The target was a DUF1071 domain-containing protein from Paenibacillus.

Target sequence: MDSVFKHLSTVDVGAFIEQKHDSLNYVPWVHAYSELRRQYPDSTYEVVRFPDERGNFVLPYLRTEVGYFVEMAVTVKGDRRSSLLPVMDEFGGTLFEPTAMDINTSIQRCLVKAIALHGLGLYVYAGEESPMMFPDGNHGETKGDPEEFPIPIFKDLRAEQGSKGAYYLMDIQIGEEIIEVAVVGELMELMDEIGLNQGDPCEVFYEERAGKFVATNIRKAS

Starting minibinder sequence: SEELAEFLRAAQAFQEALSALATLVRESPGNEEARRILRRALRFIRRNDYGDSRISPEEYEEMQQALLDVMREVLRRRADDDDDF

Backbone model:
């Protein structure tokens, strides 16, 4: 069994967890890397380089037909582990024309992921009883505080026919408000598999697009 | 814990397969099957990275296998094309 993993996976990163979008927990890259170096001072990281059109390995990103990727490698006690991450905006949307800042932000997030592959902060992503709402965060405890974070309640689901195909309109109650959220694409299959009944608590992630709320993920709350 | 170790092994294997496929796609543009599976992998990462749902070790293993299957097919086609000369 990996002794580095056994040690790093027990390090409490709770003091470093920050919140984004009121419910996201994440570990800032500076704290993740600093803690790694404190535990294992010889640790290093590498921004993986990709070939340009001439074959020179100088680009800190990989451009593909489906978007851009970055890759970070972290070496601890000679063990190199890497994580590849798509370049996305702050809401998980693909950036086909990312700025340098977008690339740098993705590199920083990717570094934290690569560090987690050595065990440090991995529990933030994993755990049977701690559902994750967004990357880098612990979501379950925050959602369990009833007065400050009301649990969404499933109210109704309606099938609709749009110009781009079938979709659902879902009503959820959050506190005293009922909001309507569109469910499109592959999430429709997820909704069918979940099998929510009126009054069931649920976890619905959504974003606003063109004046409408559109689901980005849905799961049944336990 | 044993559950966390299992999660790590599955996640790491997935990351290695993803890195290999993304590199292969860069070298073999225009392969529709590779493009499609990479899009699936993007949506899979979005679920994990943006907190939409918990990803189990089994889900990582299934996605990793899908990536490996596509990589084998891309490499098989490249070998067949080379043999035509």

All structures and binding effects described here were inferred by computation, and none was measured.

## Mutant 1: position 8

With phenylalanine in place of Leu8, the binder ranked far worse than the starting sequence, which remained the working design. Leu8, in the binder's first helix, had packed against target Phe5, Leu117 and Leu122. The mutant yielded no reliable pose, so crowding by the larger ring was only a possible explanation.

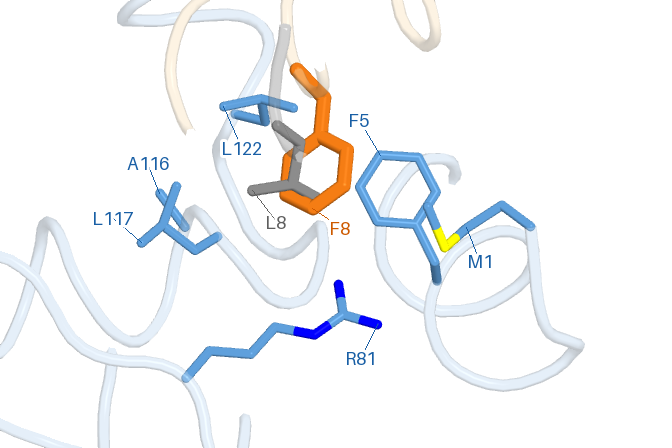
Phenylalanine (orange) in place of Leu8 (gray), near target Phe5, Leu117 and Leu122 (blue). Each close-up shows one of several predicted models, with close polar atoms joined by dashes; a bond that most other predictions lack is treated as absent in the text.

## Mutant 2: positions 4 and 42

Tryptophan in place of both Leu4 and Leu42 ranked worse. Leu4, in the first helix, had rested on target Leu122 and Tyr123, and Leu42, in the second, on target Val66, Phe69 and Pro86. The mutant could not be placed with confidence. Either bulky ring might have been responsible.

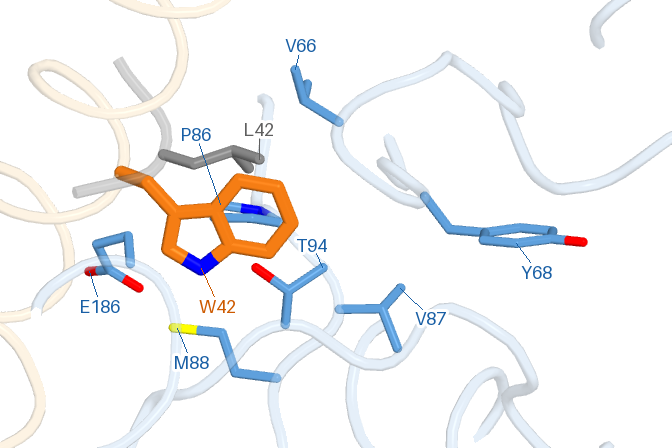
Tryptophan in place of Leu42, near target Val66, Pro86 and Met88.

## Mutant 3: position 15

Valine in place of Gln15 was predicted to bind far worse. From the first helix, the glutamine had hydrogen-bonded to target Ser83 and the backbone of target Leu84. Valine's short, nonpolar side chain could form neither bond, which may explain why no dependable pose emerged.

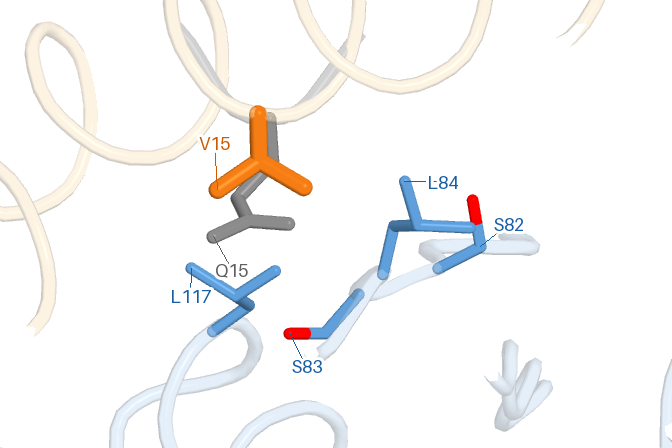
Valine in place of Gln15, overlaid on the earlier design's pose, near target Ser83 and Leu84.

## Mutant 4: position 50

Arginine in place of Tyr50 left the ranking about the same and was not kept. This second-helix tyrosine had packed along the target's Met88 to Gly92 stretch and hydrogen-bonded to target Arg109 and the Asp89 backbone. Arginine only grazed target Leu24, Phe91 and Gly92, suggesting that the tyrosine's extensive contacts contributed little.

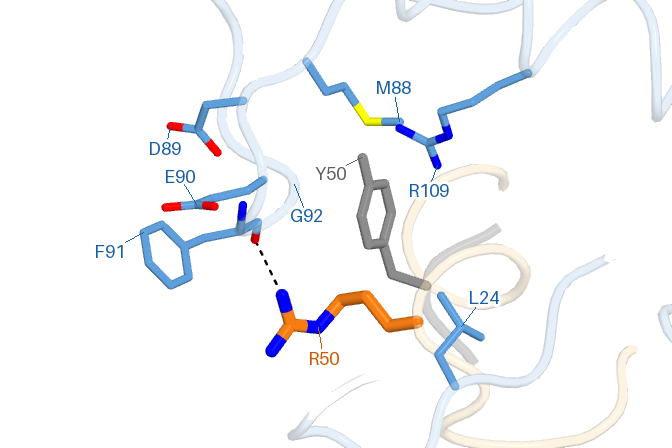
Arginine in place of Tyr50, near target Leu24, Phe91, Gly92 and Arg109.

## Mutant 5: positions 8 and 50

A mutant combining phenylalanine in place of Leu8 with methionine in place of Tyr50 ranked worse. This time Phe8 had a modelled pose, touching the same target residues as leucine, while Met50 packed only on target Phe91. Binder Asn48 gained a hydrogen bond to the target's Tyr125 backbone, and binder Asp49 a salt bridge to target Arg109. Phe8 was the likelier liability, given its result alone, but methionine's effect was not isolated.

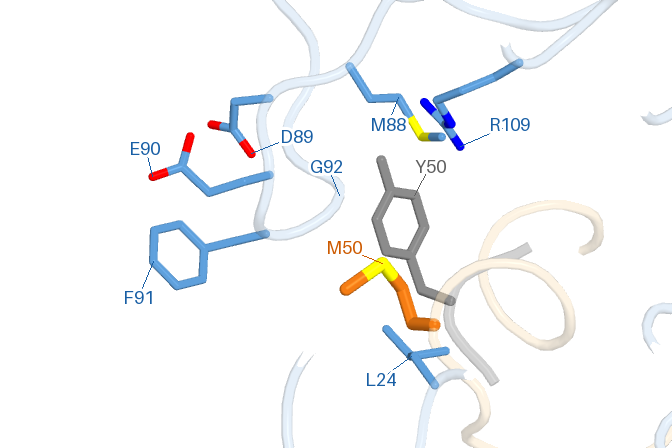
Methionine in place of Tyr50, near target Met88, Phe91 and Arg109.

## Mutant 6: position 8

Alanine in place of Leu8 ranked better, and this mutant became the working design. Alanine kept the contact with target Phe5 but gave up Leu117 and Leu122. Meanwhile, binder Leu4 reached target Glu128, and binder Asp49 formed a salt bridge with target Arg109. Taken with the phenylalanine mutants, this suggested that a small side chain let the helix settle more comfortably, even at the cost of hydrophobic contact.

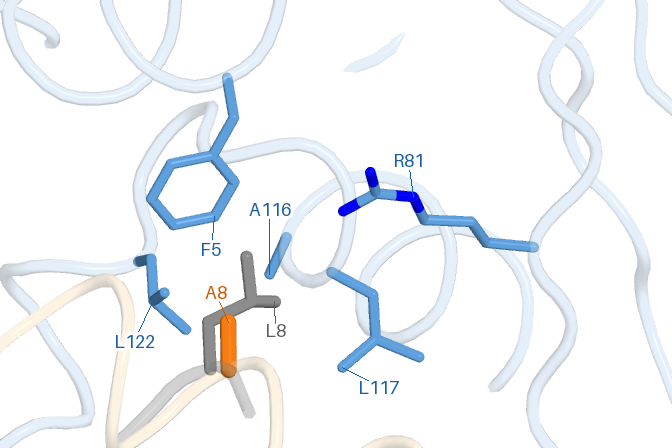
Alanine in place of Leu8, near target Phe5, Leu117 and Leu122.

## Mutant 7: positions 19 and 54

Tyrosine in place of Ser19, together with histidine in place of Arg54, made no real difference to the ranking, and neither was retained. In the first helix, Tyr19 traded serine's hydrogen bond to target Glu71 for packing on target Phe50 and Leu84. In a binder loop, His54 lost arginine's hydrogen bond to the target's Gly127 backbone but packed on target Leu24, Ala126 and Gly127. Added packing may have offset the lost bonds, although the two effects could not be separated.

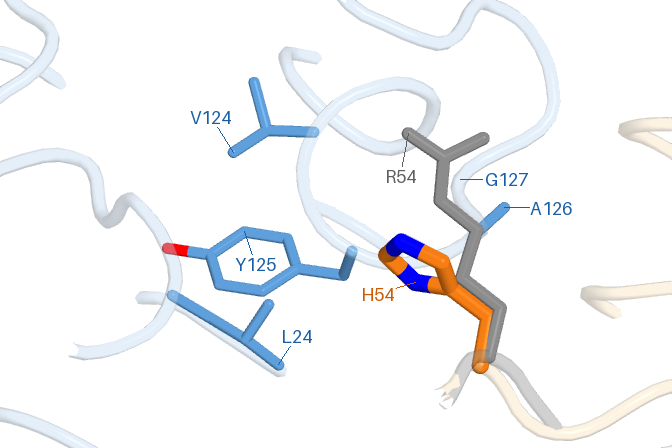
Histidine in place of Arg54, with the old binder overlaid on the new pose, near target Leu24, Ala126 and Gly127.

## Mutant 8: position 50

With phenylalanine in place of Tyr50, predicted binding was essentially unchanged, and tyrosine stayed. The new ring packed on target Met88, Glu90, Phe91 and Gly92 but, lacking a hydroxyl, lost the hydrogen bonds to target Arg109 and the Asp89 backbone. As with arginine here, those bonds appeared dispensable.

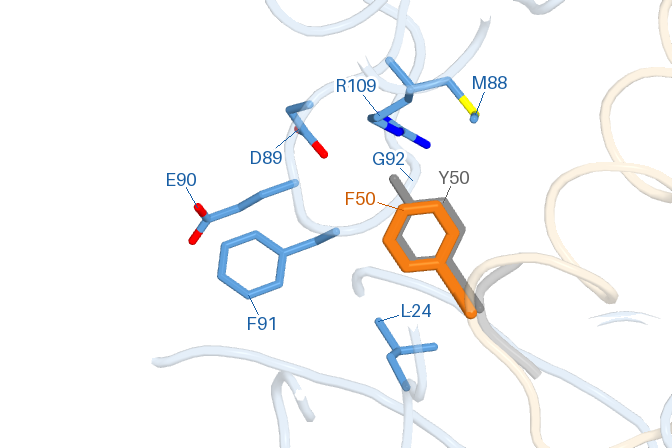
Phenylalanine in place of Tyr50, with the old binder overlaid on the new pose, near target Met88, Phe91 and Arg109.

## Mutant 9: position 30

The binder ranked worse with valine in place of Gly30. In the loop between the first two helices, the glycine backbone had hydrogen-bonded to target Glu65, which valine merely brushed. Other losses included binder Gln15's bond to target Ser83 and binder Leu38's packing on target Phe69. Glycine allows backbone angles that branched valine resists, so the loop may have needed that freedom.

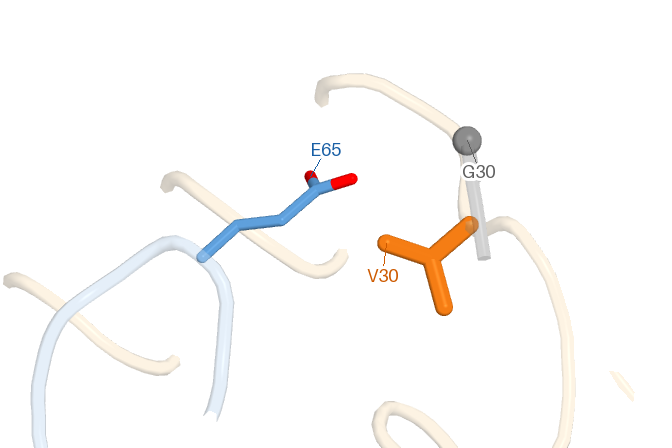
Valine in place of Gly30, with the old binder overlaid on the new pose, near target Glu65.

## Mutant 10: position 5

Leucine in place of Ala5 ranked about level with the working design and was set aside. Near the start of the first helix, alanine had only lightly touched target Met1 and Phe5. Leucine packed properly on that phenylalanine, but the added contact brought no evident benefit.

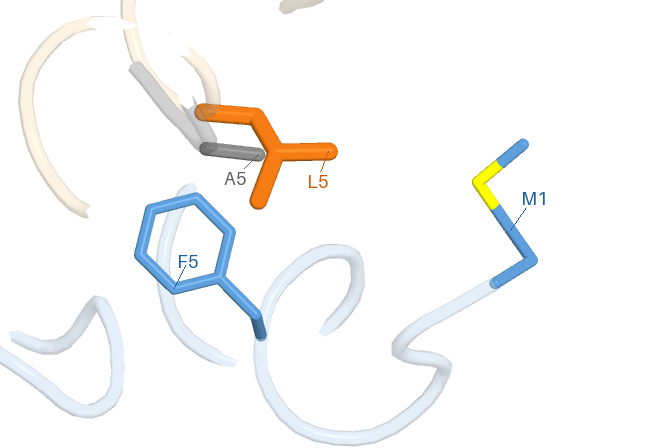
Leucine in place of Ala5, near target Met1 and Phe5.

## Mutant 11: position 22

Tryptophan in place of Ala22 was predicted to bind far worse. This first-helix alanine had sat against target Phe69. Tryptophan instead met target Phe50, Pro51 and Leu62, and the binder shifted, parting its Gln15 from a hydrogen bond with target Ser83 and its Arg26 from target Leu62. The ring suited these hydrophobic neighbors chemically but was probably too large for the space.

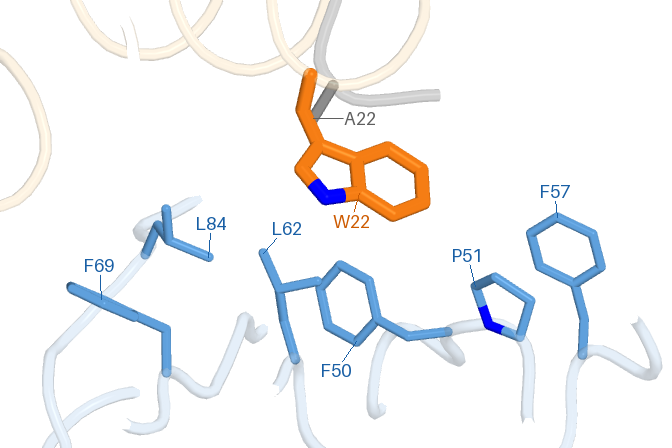
Tryptophan in place of Ala22, near target Phe50, Pro51, Leu62 and Phe69.

## Mutant 12: positions 5 and 29

Arginine in place of Ala5, paired with leucine in place of Pro29, ranked far worse. Arg5 packed on target Phe5, while Leu29, like the loop proline before it, scarcely reached target Glu65. The binder moved, losing its Leu4 contact with target Glu128 and its Gln15 bond to target Ser83. Removing proline might have loosened the loop, but the local contacts did not explain the drop or show which mutation caused it.

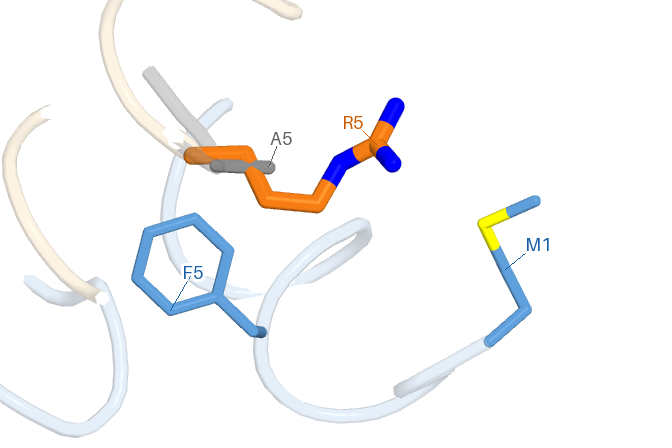
Arginine in place of Ala5, with the old binder overlaid on the new pose, near target Met1 and Phe5.

## Mutant 13: position 5

Threonine in place of Ala5 ranked neither better nor worse to any clear degree, so alanine remained. Like alanine, it made only glancing contact with target Phe5. Together with the leucine result, this suggested that modest changes in size or polarity mattered little here.

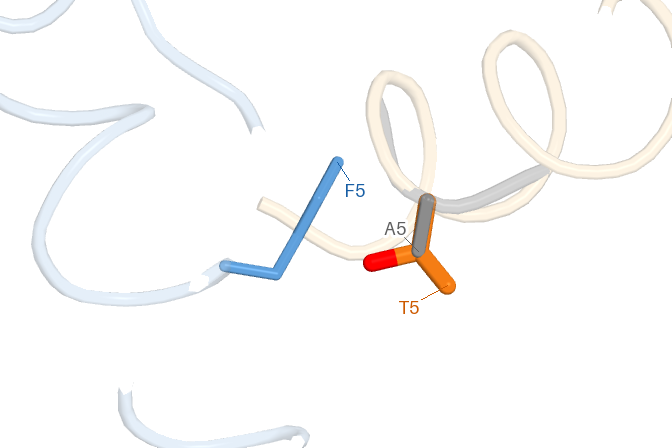
Threonine in place of Ala5, with the old binder overlaid on the new pose, near target Phe5.

## Mutant 14: position 45

Glutamine in place of Ile45 was predicted to bind better and joined Ala8 in the working design. From the second helix, isoleucine had packed on target Pro86, whereas glutamine hydrogen-bonded to the backbone of target Leu84. Satisfying a polar group on that strand may have outweighed both the lost packing and the loss of binder Asp49's salt bridge to target Arg109.

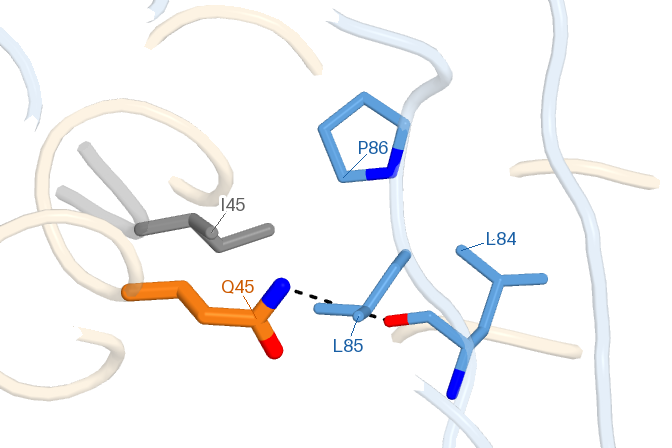
Glutamine in place of Ile45, near target Leu84, Leu85 and Pro86.

## Mutant 15: positions 9 and 23

With aspartate in place of Arg9 and arginine in place of Thr23, the binder ranked better, and both first-helix mutations entered the working design. Arg9 had had no stable partner, but Asp9 formed a salt bridge with target Arg81. Thr23 had just skimmed target Phe50 and Leu62, whereas the longer Arg23 lay against Phe50 and formed a salt bridge with target Glu71. Binder Gln12 also gained a hydrogen bond to the target's Ser82 backbone. Complementary charges plausibly helped, though neither mutation was tested alone.

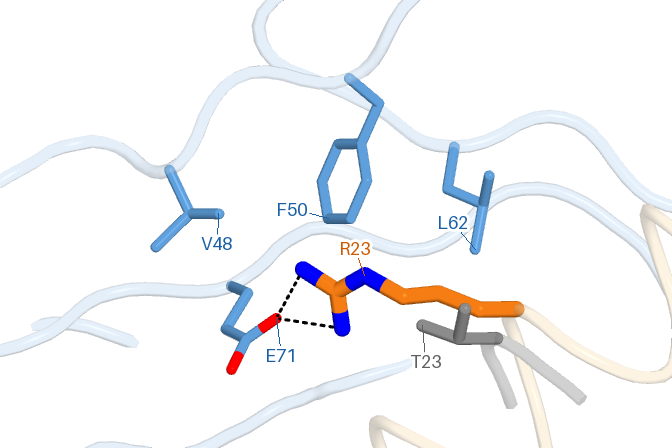
Arginine in place of Thr23, near target Phe50, Leu62 and Glu71.

## The resulting design

The best design overall carried Ala8, Asp9, Arg23 and Gln45. It ranked far better than the starting binder, and its interface was predicted with confidence.

Final sequence: SEELAEFADAAQAFQEALSALARLVRESPGNEEARRILRRALRFQRRNDYGDSRISPEEYEEMQQALLDVMREVLRRRADDDDDF

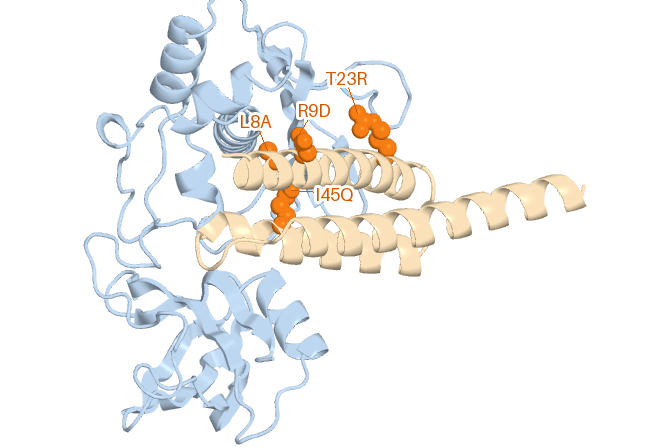
The whole final complex, with the target pale blue, the binder pale orange and side chains that differ from the start as orange spheres.

## What the predictions favored

The modelled interface rested on hydrophobic side chains: binder Leu4 and Phe7 against target Leu122, Leu18 against target Leu84, and Leu38 and Leu42 around target Phe69. Within this packing, the predictions favored small residues at binder positions 8 and 22, and glycine at 30.

Along the target strand from Arg81 to Leu84, they favored polar partners. Binder Gln12 and Gln15 bonded to its backbone. Glutamine was also preferred at 45, although its bond was not evident in the final model. Opposite charges added to the interface, with binder Asp9 and Arg23, favored as a pair, meeting target Arg81 and Glu71, and binder Arg35 and Asp49 meeting target Glu65 and Lys113.

Binder positions 5 and 50 tolerated the single mutations tried, without gain. The changes to avoid, on these predictions, were large aromatic rings at 8 or 22, valine at 15 or 30, tryptophans at 4 and 42 together, and arginine at 5 combined with leucine at 29.